Target, a plasmid stabilisation system protein from Capnocytophaga: MIHRQAEIDLEEIVVYYNKIRENLGFEVYEEIYSYIQEIKSRPFSFRKEIEQVRVCFTKRFHFGIYFLIVEELSKIWIIGAINAKEDPNKLLRRLTIINIPQK

Starting design, a minibinder of 75 residues: MTLQEQKNAVRREFFDTFIGLRKEGEALAAKAGSPEEGERIKEAYHAVAMEVREILQAEIDRLSALIAEEEAANQ

Co-folded model of the target and the binder:
């Protein structure tokens, strides 16, 4: 499951990179989506970054894909796709506005 | 149209659909009678977008496979 705020992250990425080169944003999006499938298949293999939030870094564009494991539902929640080199405080701001579901 | 051009057209449709759904949900939420109703409206549109994602991604995957086959045949 992708949180609405993470979906907005993906939209912003597509807009930004498509302005740099035609269709580049779609390539970045597709790389991120492929890593989301990896997270779904093996979520516990990725390290915790802060509290229960885990991270998977993409190789080409160095996006951190931040997610939570919702054990009661056997699901993951993608809460952000953030380039930490561009905005190191965005993750912390995201955590202040995310309502994490209770069990 | 070439296979790559077809893929790019699907990519644009994919992107436009998601932006359109989000904006429609936000517009209706702005008219909601409470913040709670507004959030429910945005969640409903997000849920639809997630369902549509799987359908459109299957078409992207199909075209990507055809492009890979075409490139292999030209090697």
């Amino acid at each position: 499951m992708i949180h609405r705020q993470a979906e907005i992250d993906l939209e912003e990425i597509v807009v930004y990179y498509n302005k740099i080169r035609e269709n580049l944003g779609f390539e970045v999006y597709e790389e991120i989506y492929s890593y989301i499938q990896e997270i779904k298949s093996r979520p516990f293999s990725f390290r915790k970054e802060i509290e229960q939030v885990r991270v998977c870094f993409t190789k080409r564009f160095h996006f951190g894909i931040y997610f939570l494991i919702v054990e009661e539902l056997s699901k993951i929640w993608i809460i952000g796709a953030i380039n930490a080199k561009e905005d190191p405080n965005k993750l912390l701001r995201r955590l202040t506005i995310i309502n994490i579901p209770q069990k | 149209m070439t296979l790559q051009e077809q893929k790019n057209a699907v990519r644009r449709e994919f992107f436009d659909t998601f932006i359109g759904l989000r904006k429609e949900g936000e517009a209706l939420a702005a008219k909601a009678g409470s913040p709670e109703e507004g959030e429910r409206i945005k969640e409903a549109y997000h849920a639809v977008a997630m369902e549509v994602r799987e359908i459109l991604q299957a078409e992207i995957d199909r075209l990507s496979a055809l492009i890979a086959e075409e490139e292999a045949a030209n090697q």

The site was largely helical. Target residues V14, V15, F26, Y29 and Y33 formed a hydrophobic and aromatic surface, bordered by the charges of R4, E7, E11 and E30. From the binder's first helix, R11, R12 and F15 gathered around target F26, while I19 and R22 met target E11. From its second helix, E39, K42, E43 and H46 surrounded target R4, and R53, E54 and Q57 reached the target's tyrosines.

All structures and binding changes described here were computed predictions, not experimental observations.

## Mutant 1: F15Y/E39Q/R53N

The F15Y/E39Q/R53N variant was predicted to bind far worse than the starting design. Binder F15 had rested against target V14, V15 and F26, E39 had paired with target R4, and R53 had formed a salt bridge to target E7 and a hydrogen bond to Y29. The mutant could not be placed reliably, and no single replacement could be blamed.

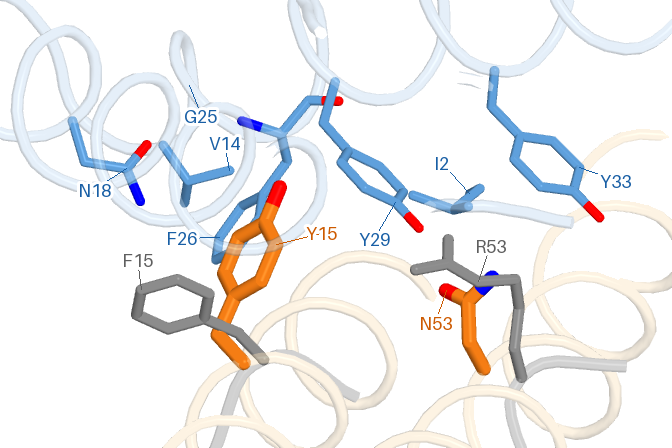
F15Y and R53N laid onto the earlier pose, with old side chains gray, new ones orange, and target residues, including V14, F26, Y29 and Y33, blue. Dashes in these pictures mark polar contacts in a single prediction; only those that persist from model to model count as bonds in the text.

## Mutant 2: R22M

With R22M, the binder was expected to bind far less tightly. The arginine had lain along target I8 and E11, forming a salt bridge with the latter, and without it no dependable complex emerged. Methionine is long and flexible but neutral, which suggested that the charge mattered.

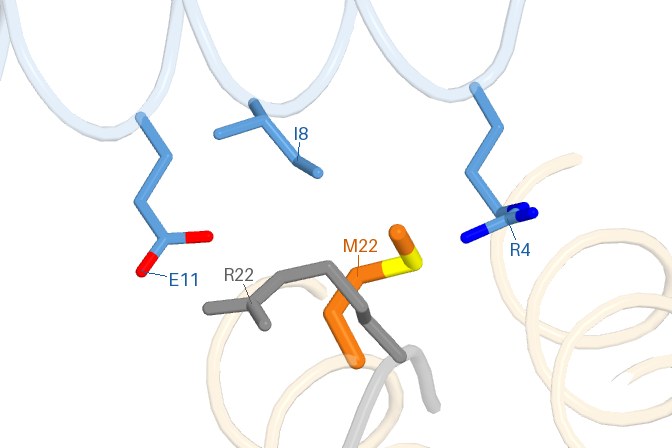
R22M beside target R4, I8 and E11.

## Mutant 3: F15M

F15M, when placed in the running best, left predicted binding about where it was and was not kept. Methionine preserved the packing against target V14 and F26 and exchanged V15 for E11. A flexible hydrophobic chain could apparently stand in for the ring.

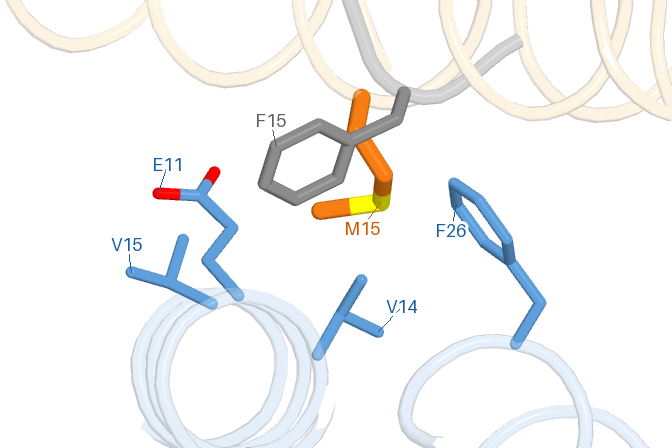
F15M among target E11, V14, V15 and F26.

## Mutant 4: R11E

Against the target, the R11E variant was computed to perform far worse than the running best. Binder R11 had leaned on target F26 and paired with E30, whereas the mutant had no convincing placement. Glutamate probably brought repulsion from target E30 and made a poor neighbour for the aromatic ring.

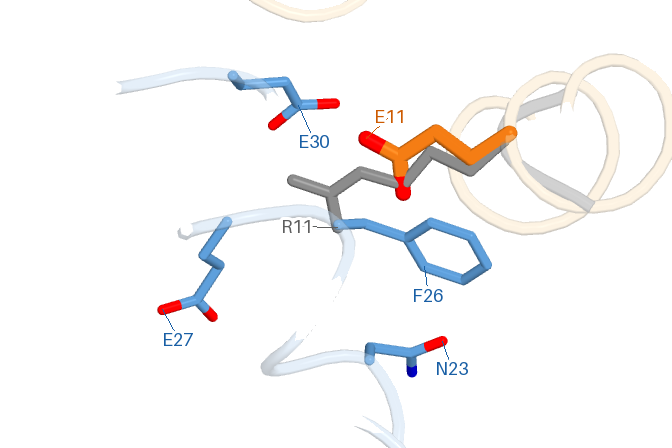
R11E laid onto the earlier pose, near target N23, F26, E27 and E30.

## Mutant 5: F15H/R53K/I60N

The F15H/R53K/I60N variant bound far worse in the predictions, and its position on the target was uncertain. Histidine made the partner of target V14, V15 and F26 more polar, and lysine shortened the cation that had reached target E7. Binder I60 had only grazed target E30. The effects could not be separated.

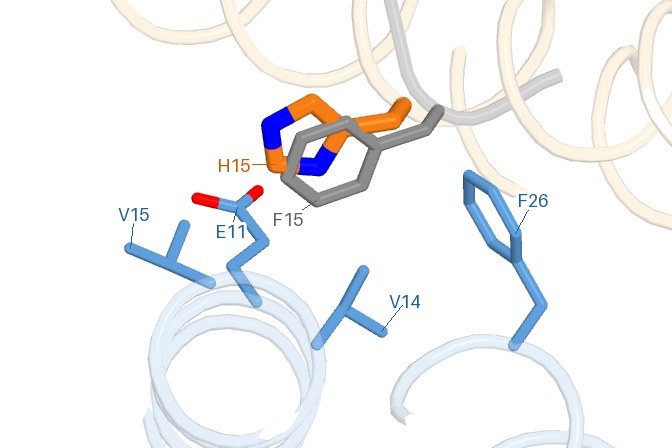
F15H laid onto the earlier pose, with target E11, V14, V15 and F26.

## Mutant 6: R12Q

With R12Q, the binder was expected to bind about as tightly, and the running best stood. Glutamine lay against target F26 as arginine had, so this contact seemed not to depend on a positive charge.

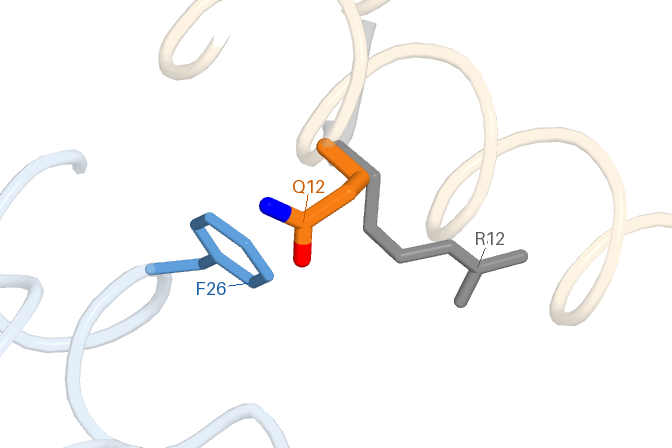
R12Q beside target F26.

## Mutant 7: R12Q/K42E/H46Y

R12Q/K42E/H46Y shifted predicted binding unfavorably. Binder Q12 still touched target F26, and E42 turned a like-charge approach to target R4 into a salt bridge. Binder Y46 packed against target E7, giving up the histidine's contact with R4 and its hydrogen bond to the I2 backbone.

Elsewhere, binder N8 reached target N23, but E39 and E43 lost their salt bridges to target R4, and Q57 left target Y33. The new ion pair may simply have displaced existing ones.

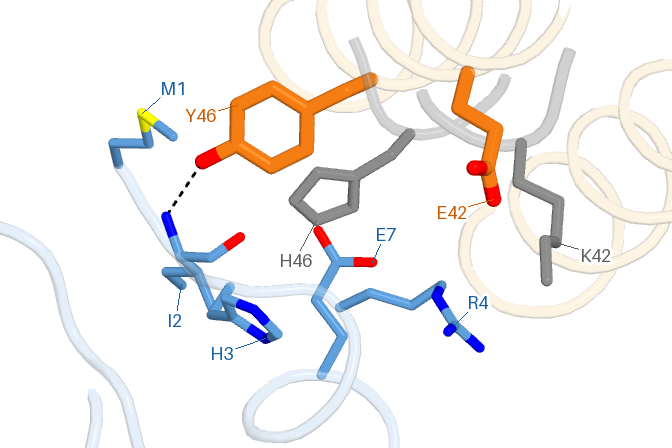
H46Y and K42E with target I2, H3, R4 and E7.

## Mutant 8: R22N/H46V/R53I

The R22N/H46V/R53I variant was modelled as performing far worse than the running best. It removed the cations paired with target E11 and E7 and the histidine bonded to the target's I2 backbone, and it gave no trustworthy complex. Judging from R22M, losing binder R22 might have been enough.

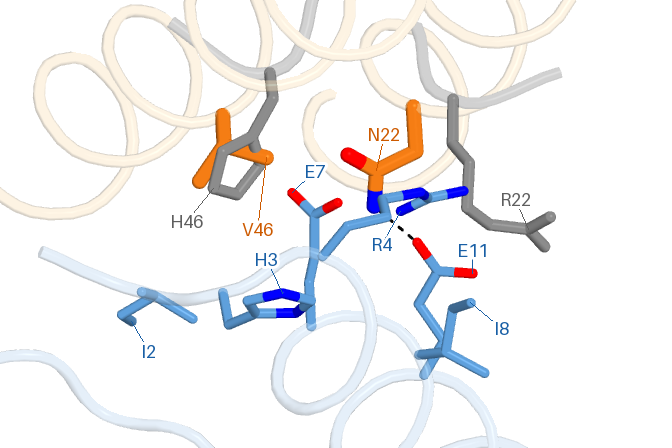
R22N and H46V with target I2, R4, E7, I8 and E11.

## Mutant 9: I19N/E43Q/H46L

The I19N/E43Q/H46L variant was predicted to bind far worse. Binder I19 had packed against target E11, E43 had paired with target R4, and H46 had contacted target I2 and R4. Hydrophobic surface, a charge and a hydrogen-bonding group changed together, and no reliable structure showed which mattered most.

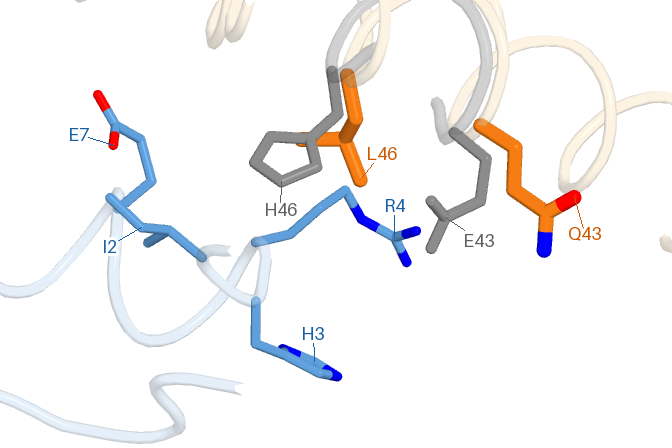
H46L and E43Q laid onto the earlier pose, near target I2, H3, R4 and E7.

## Mutant 10: F15R

With F15R, the binder was expected to bind far less tightly. No credible arrangement replaced the ring's packing against target V14, V15 and F26. Since methionine had been tolerated, the likely problem was the cost of burying a charged group on this nonpolar patch.

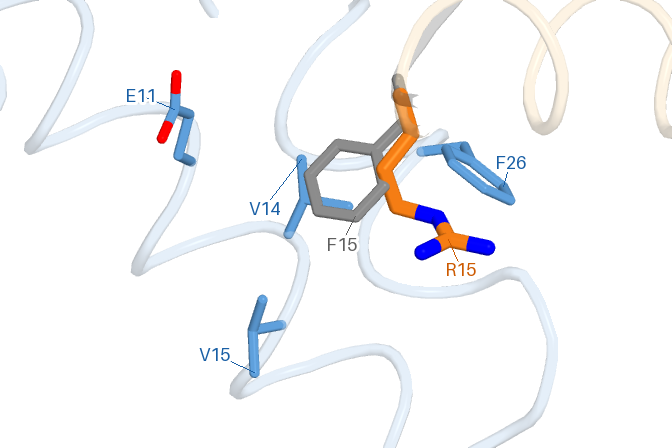
F15R laid onto the earlier pose, among target E11, V14, V15 and F26.

## Mutant 11: I60K

I60K left computed binding essentially unchanged and was not retained. Where isoleucine had only brushed target E30, lysine packed against it and formed a salt bridge, and binder H46 gained contact with target E7. At the rim of an interface, such an ion pair may barely repay the water it displaces.

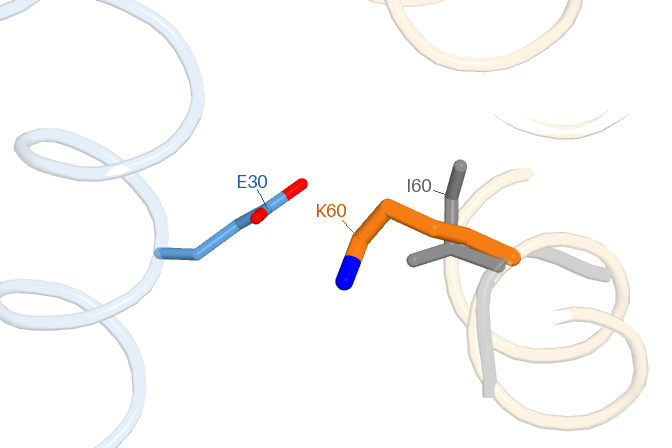
I60K beside target E30.

## Mutant 12: K42R

Against the target, the K42R variant was predicted to perform worse than the running best. Lysine had packed against target R4 despite their like charges, and arginine packed there too. The contacts did not explain the decline.

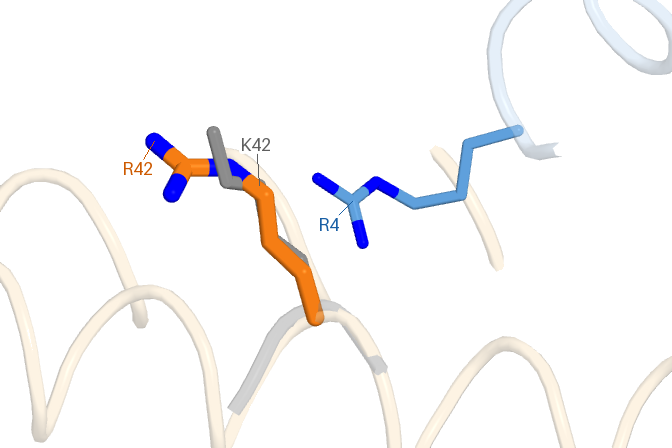
K42R beside target R4.

## Mutant 13: R53F

The R53F variant bound better in the predictions and became the running best. This second-helix position gave up its salt bridge to target E7 and hydrogen bond to Y29, and instead packed against target Y33. On the first helix, binder N8 and R12 gained contacts with target N23, and R11 with target Y29. Aromatic packing, perhaps with a small resettling of the binder, appeared to outweigh the lost polar bonds.

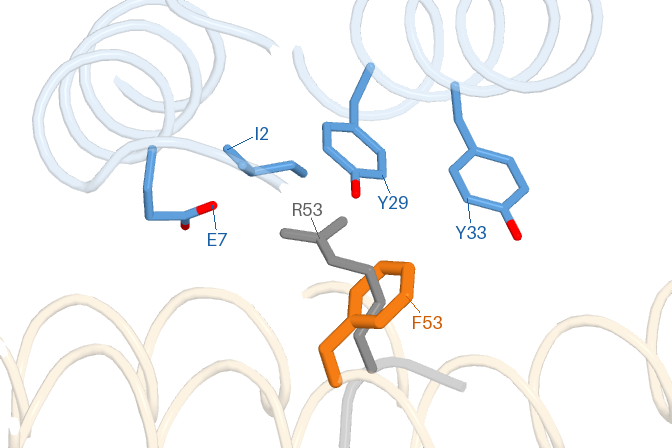
R53F with target I2, E7, Y29 and Y33.

## Mutant 14: R11H/F14M/A49R

With R11H/F14M/A49R, the binder was expected to bind more tightly, and all three replacements were carried forward alongside R53F. Binder H11 packed against target F26, Y29 and E30 without the former salt bridge, and M14 kept the contact with target Y29. Binder A49 had lacked a steady partner, whereas R49 paired with target E7 and E11.

Binder H46 and Q57 gained hydrogen bonds to target E7 and Y29, respectively, while F18 lost its packing against target E7, as did K42 and E43 against target R4. A cation between the target's glutamates was a plausible source of the gain, but A49R was never tested alone.

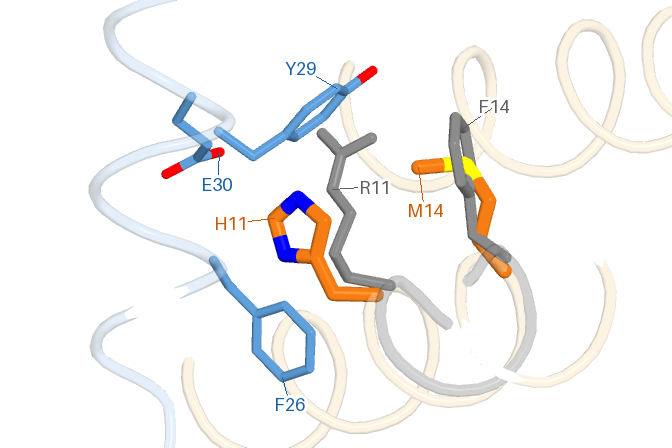
R11H and F14M with target F26, Y29 and E30.

## Mutant 15: S64N

S64N, when placed in the running best, made little difference to predicted binding and was not kept. Serine had scarcely reached target E30, whereas asparagine formed a hydrogen bond to it. As with I60K, an added polar contact to this glutamate seemed to be worth little.

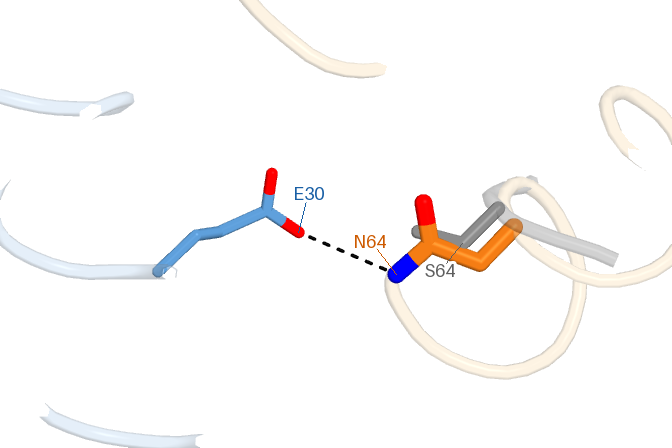
S64N beside target E30.

## Mutant 16: H11N/R12L/R22E

The H11N/R12L/R22E variant was computed to perform far worse than the running best, with no well-defined complex. Binder H11 had covered target F26, Y29 and E30, and R12 had touched target F26 and bonded to N23. R22E reversed the charge facing target E11, a likely liability given R22M, although the other replacements could have contributed.

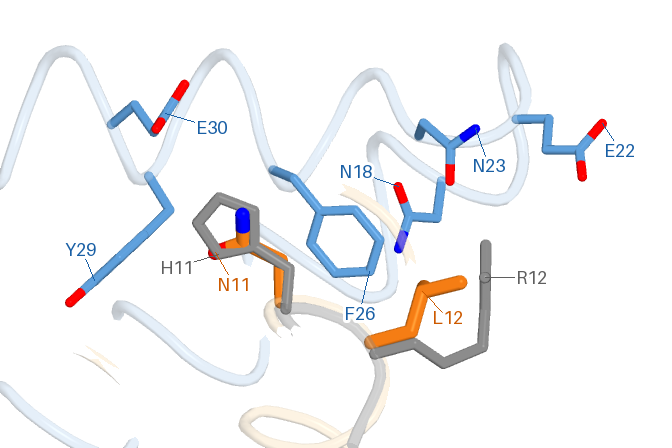
H11N and R12L laid onto the earlier pose, near target N23, F26, Y29 and E30.

## Mutant 17: H11M

The H11M variant was predicted to bind better and became the running best. Methionine packed against target F26 and E30 but no longer Y29. Binder R49 gained packing against target E7, while F15 left target F26 and H46 left target R4. These contacts alone did not explain the gain, though a pliable nonpolar chain may have suited target F26 better than a polar ring did.

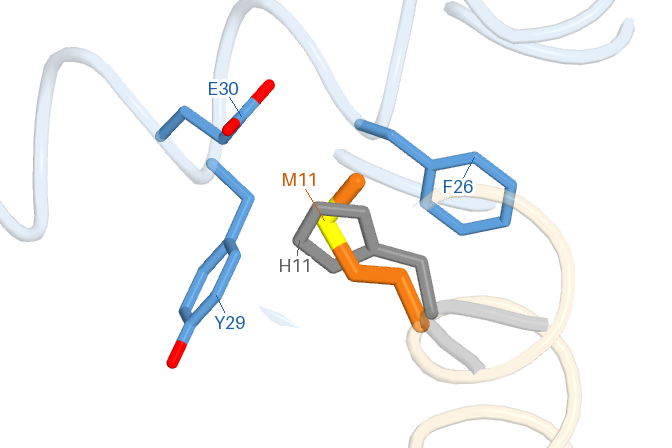
H11M with target F26, Y29 and E30.

## Mutant 18: E43K

With E43K, the binder was expected to bind about as tightly, and the replacement was not adopted. Binder E43 by now only skimmed target R4, and lysine found no lasting partner. The position was probably too loosely engaged for a charge reversal to matter.

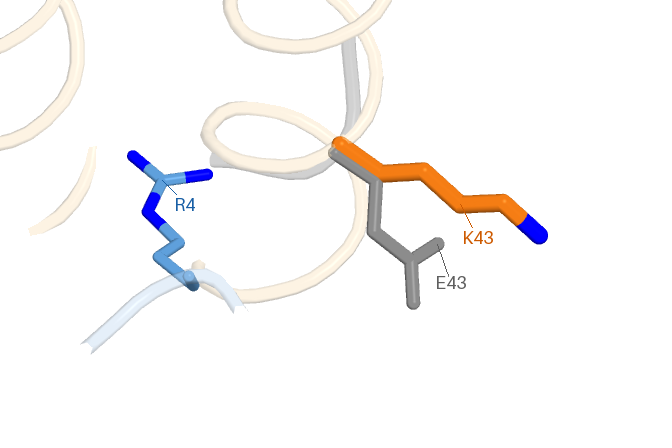
E43K with target R4.

## The final design and its interface

The overall best was mutant 17: MTLQEQKNAVMREMFDTFIGLRKEGEALAAKAGSPEEGERIKEAYHAVRMEVFEILQAEIDRLSALIAEEEAANQ

It differed from the start by R11M/F14M/A49R/R53F and was predicted to bind far better, through a confidently modelled interface.

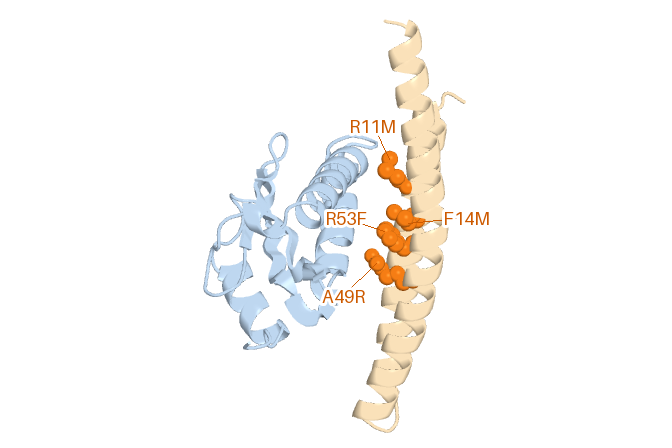
The whole final complex, with the target pale blue, the binder pale orange, and the side chains that differ from the start as orange spheres.

On the binder's first helix, the predictions favored nonpolar side chains over the target's hydrophobic surface. Methionine at 11 covered target F26, and methionine at 14 met target Y29, although its own effect was never isolated. Position 15, which finally lay against target L10, E11, V14 and Y29, accepted phenylalanine or, in the starting design, methionine. On the second helix, phenylalanine was preferred to arginine at 53, although its initial packing against target Y33 was not among the final design's steady contacts.

Opposite the target's acidic E7 and E11, the predictions favored arginine, clearly at binder position 22 and, as part of a combined change, at 49. Binder E39, H46 and Q57 supplied polar contacts to target R4, E7 and Y29, respectively. Every mutant that replaced H46 fared worse, though always with other changes present.

The predictions argued against an acid at binder position 11, arginine at 15 or 42, and loss of the positive charge at 22. Extra polar contacts to target E30 from positions 60 and 64 brought no clear benefit. What they favored overall was hydrophobic cover for the target's valine and aromatic side chains, with arginines facing target E7 and E11.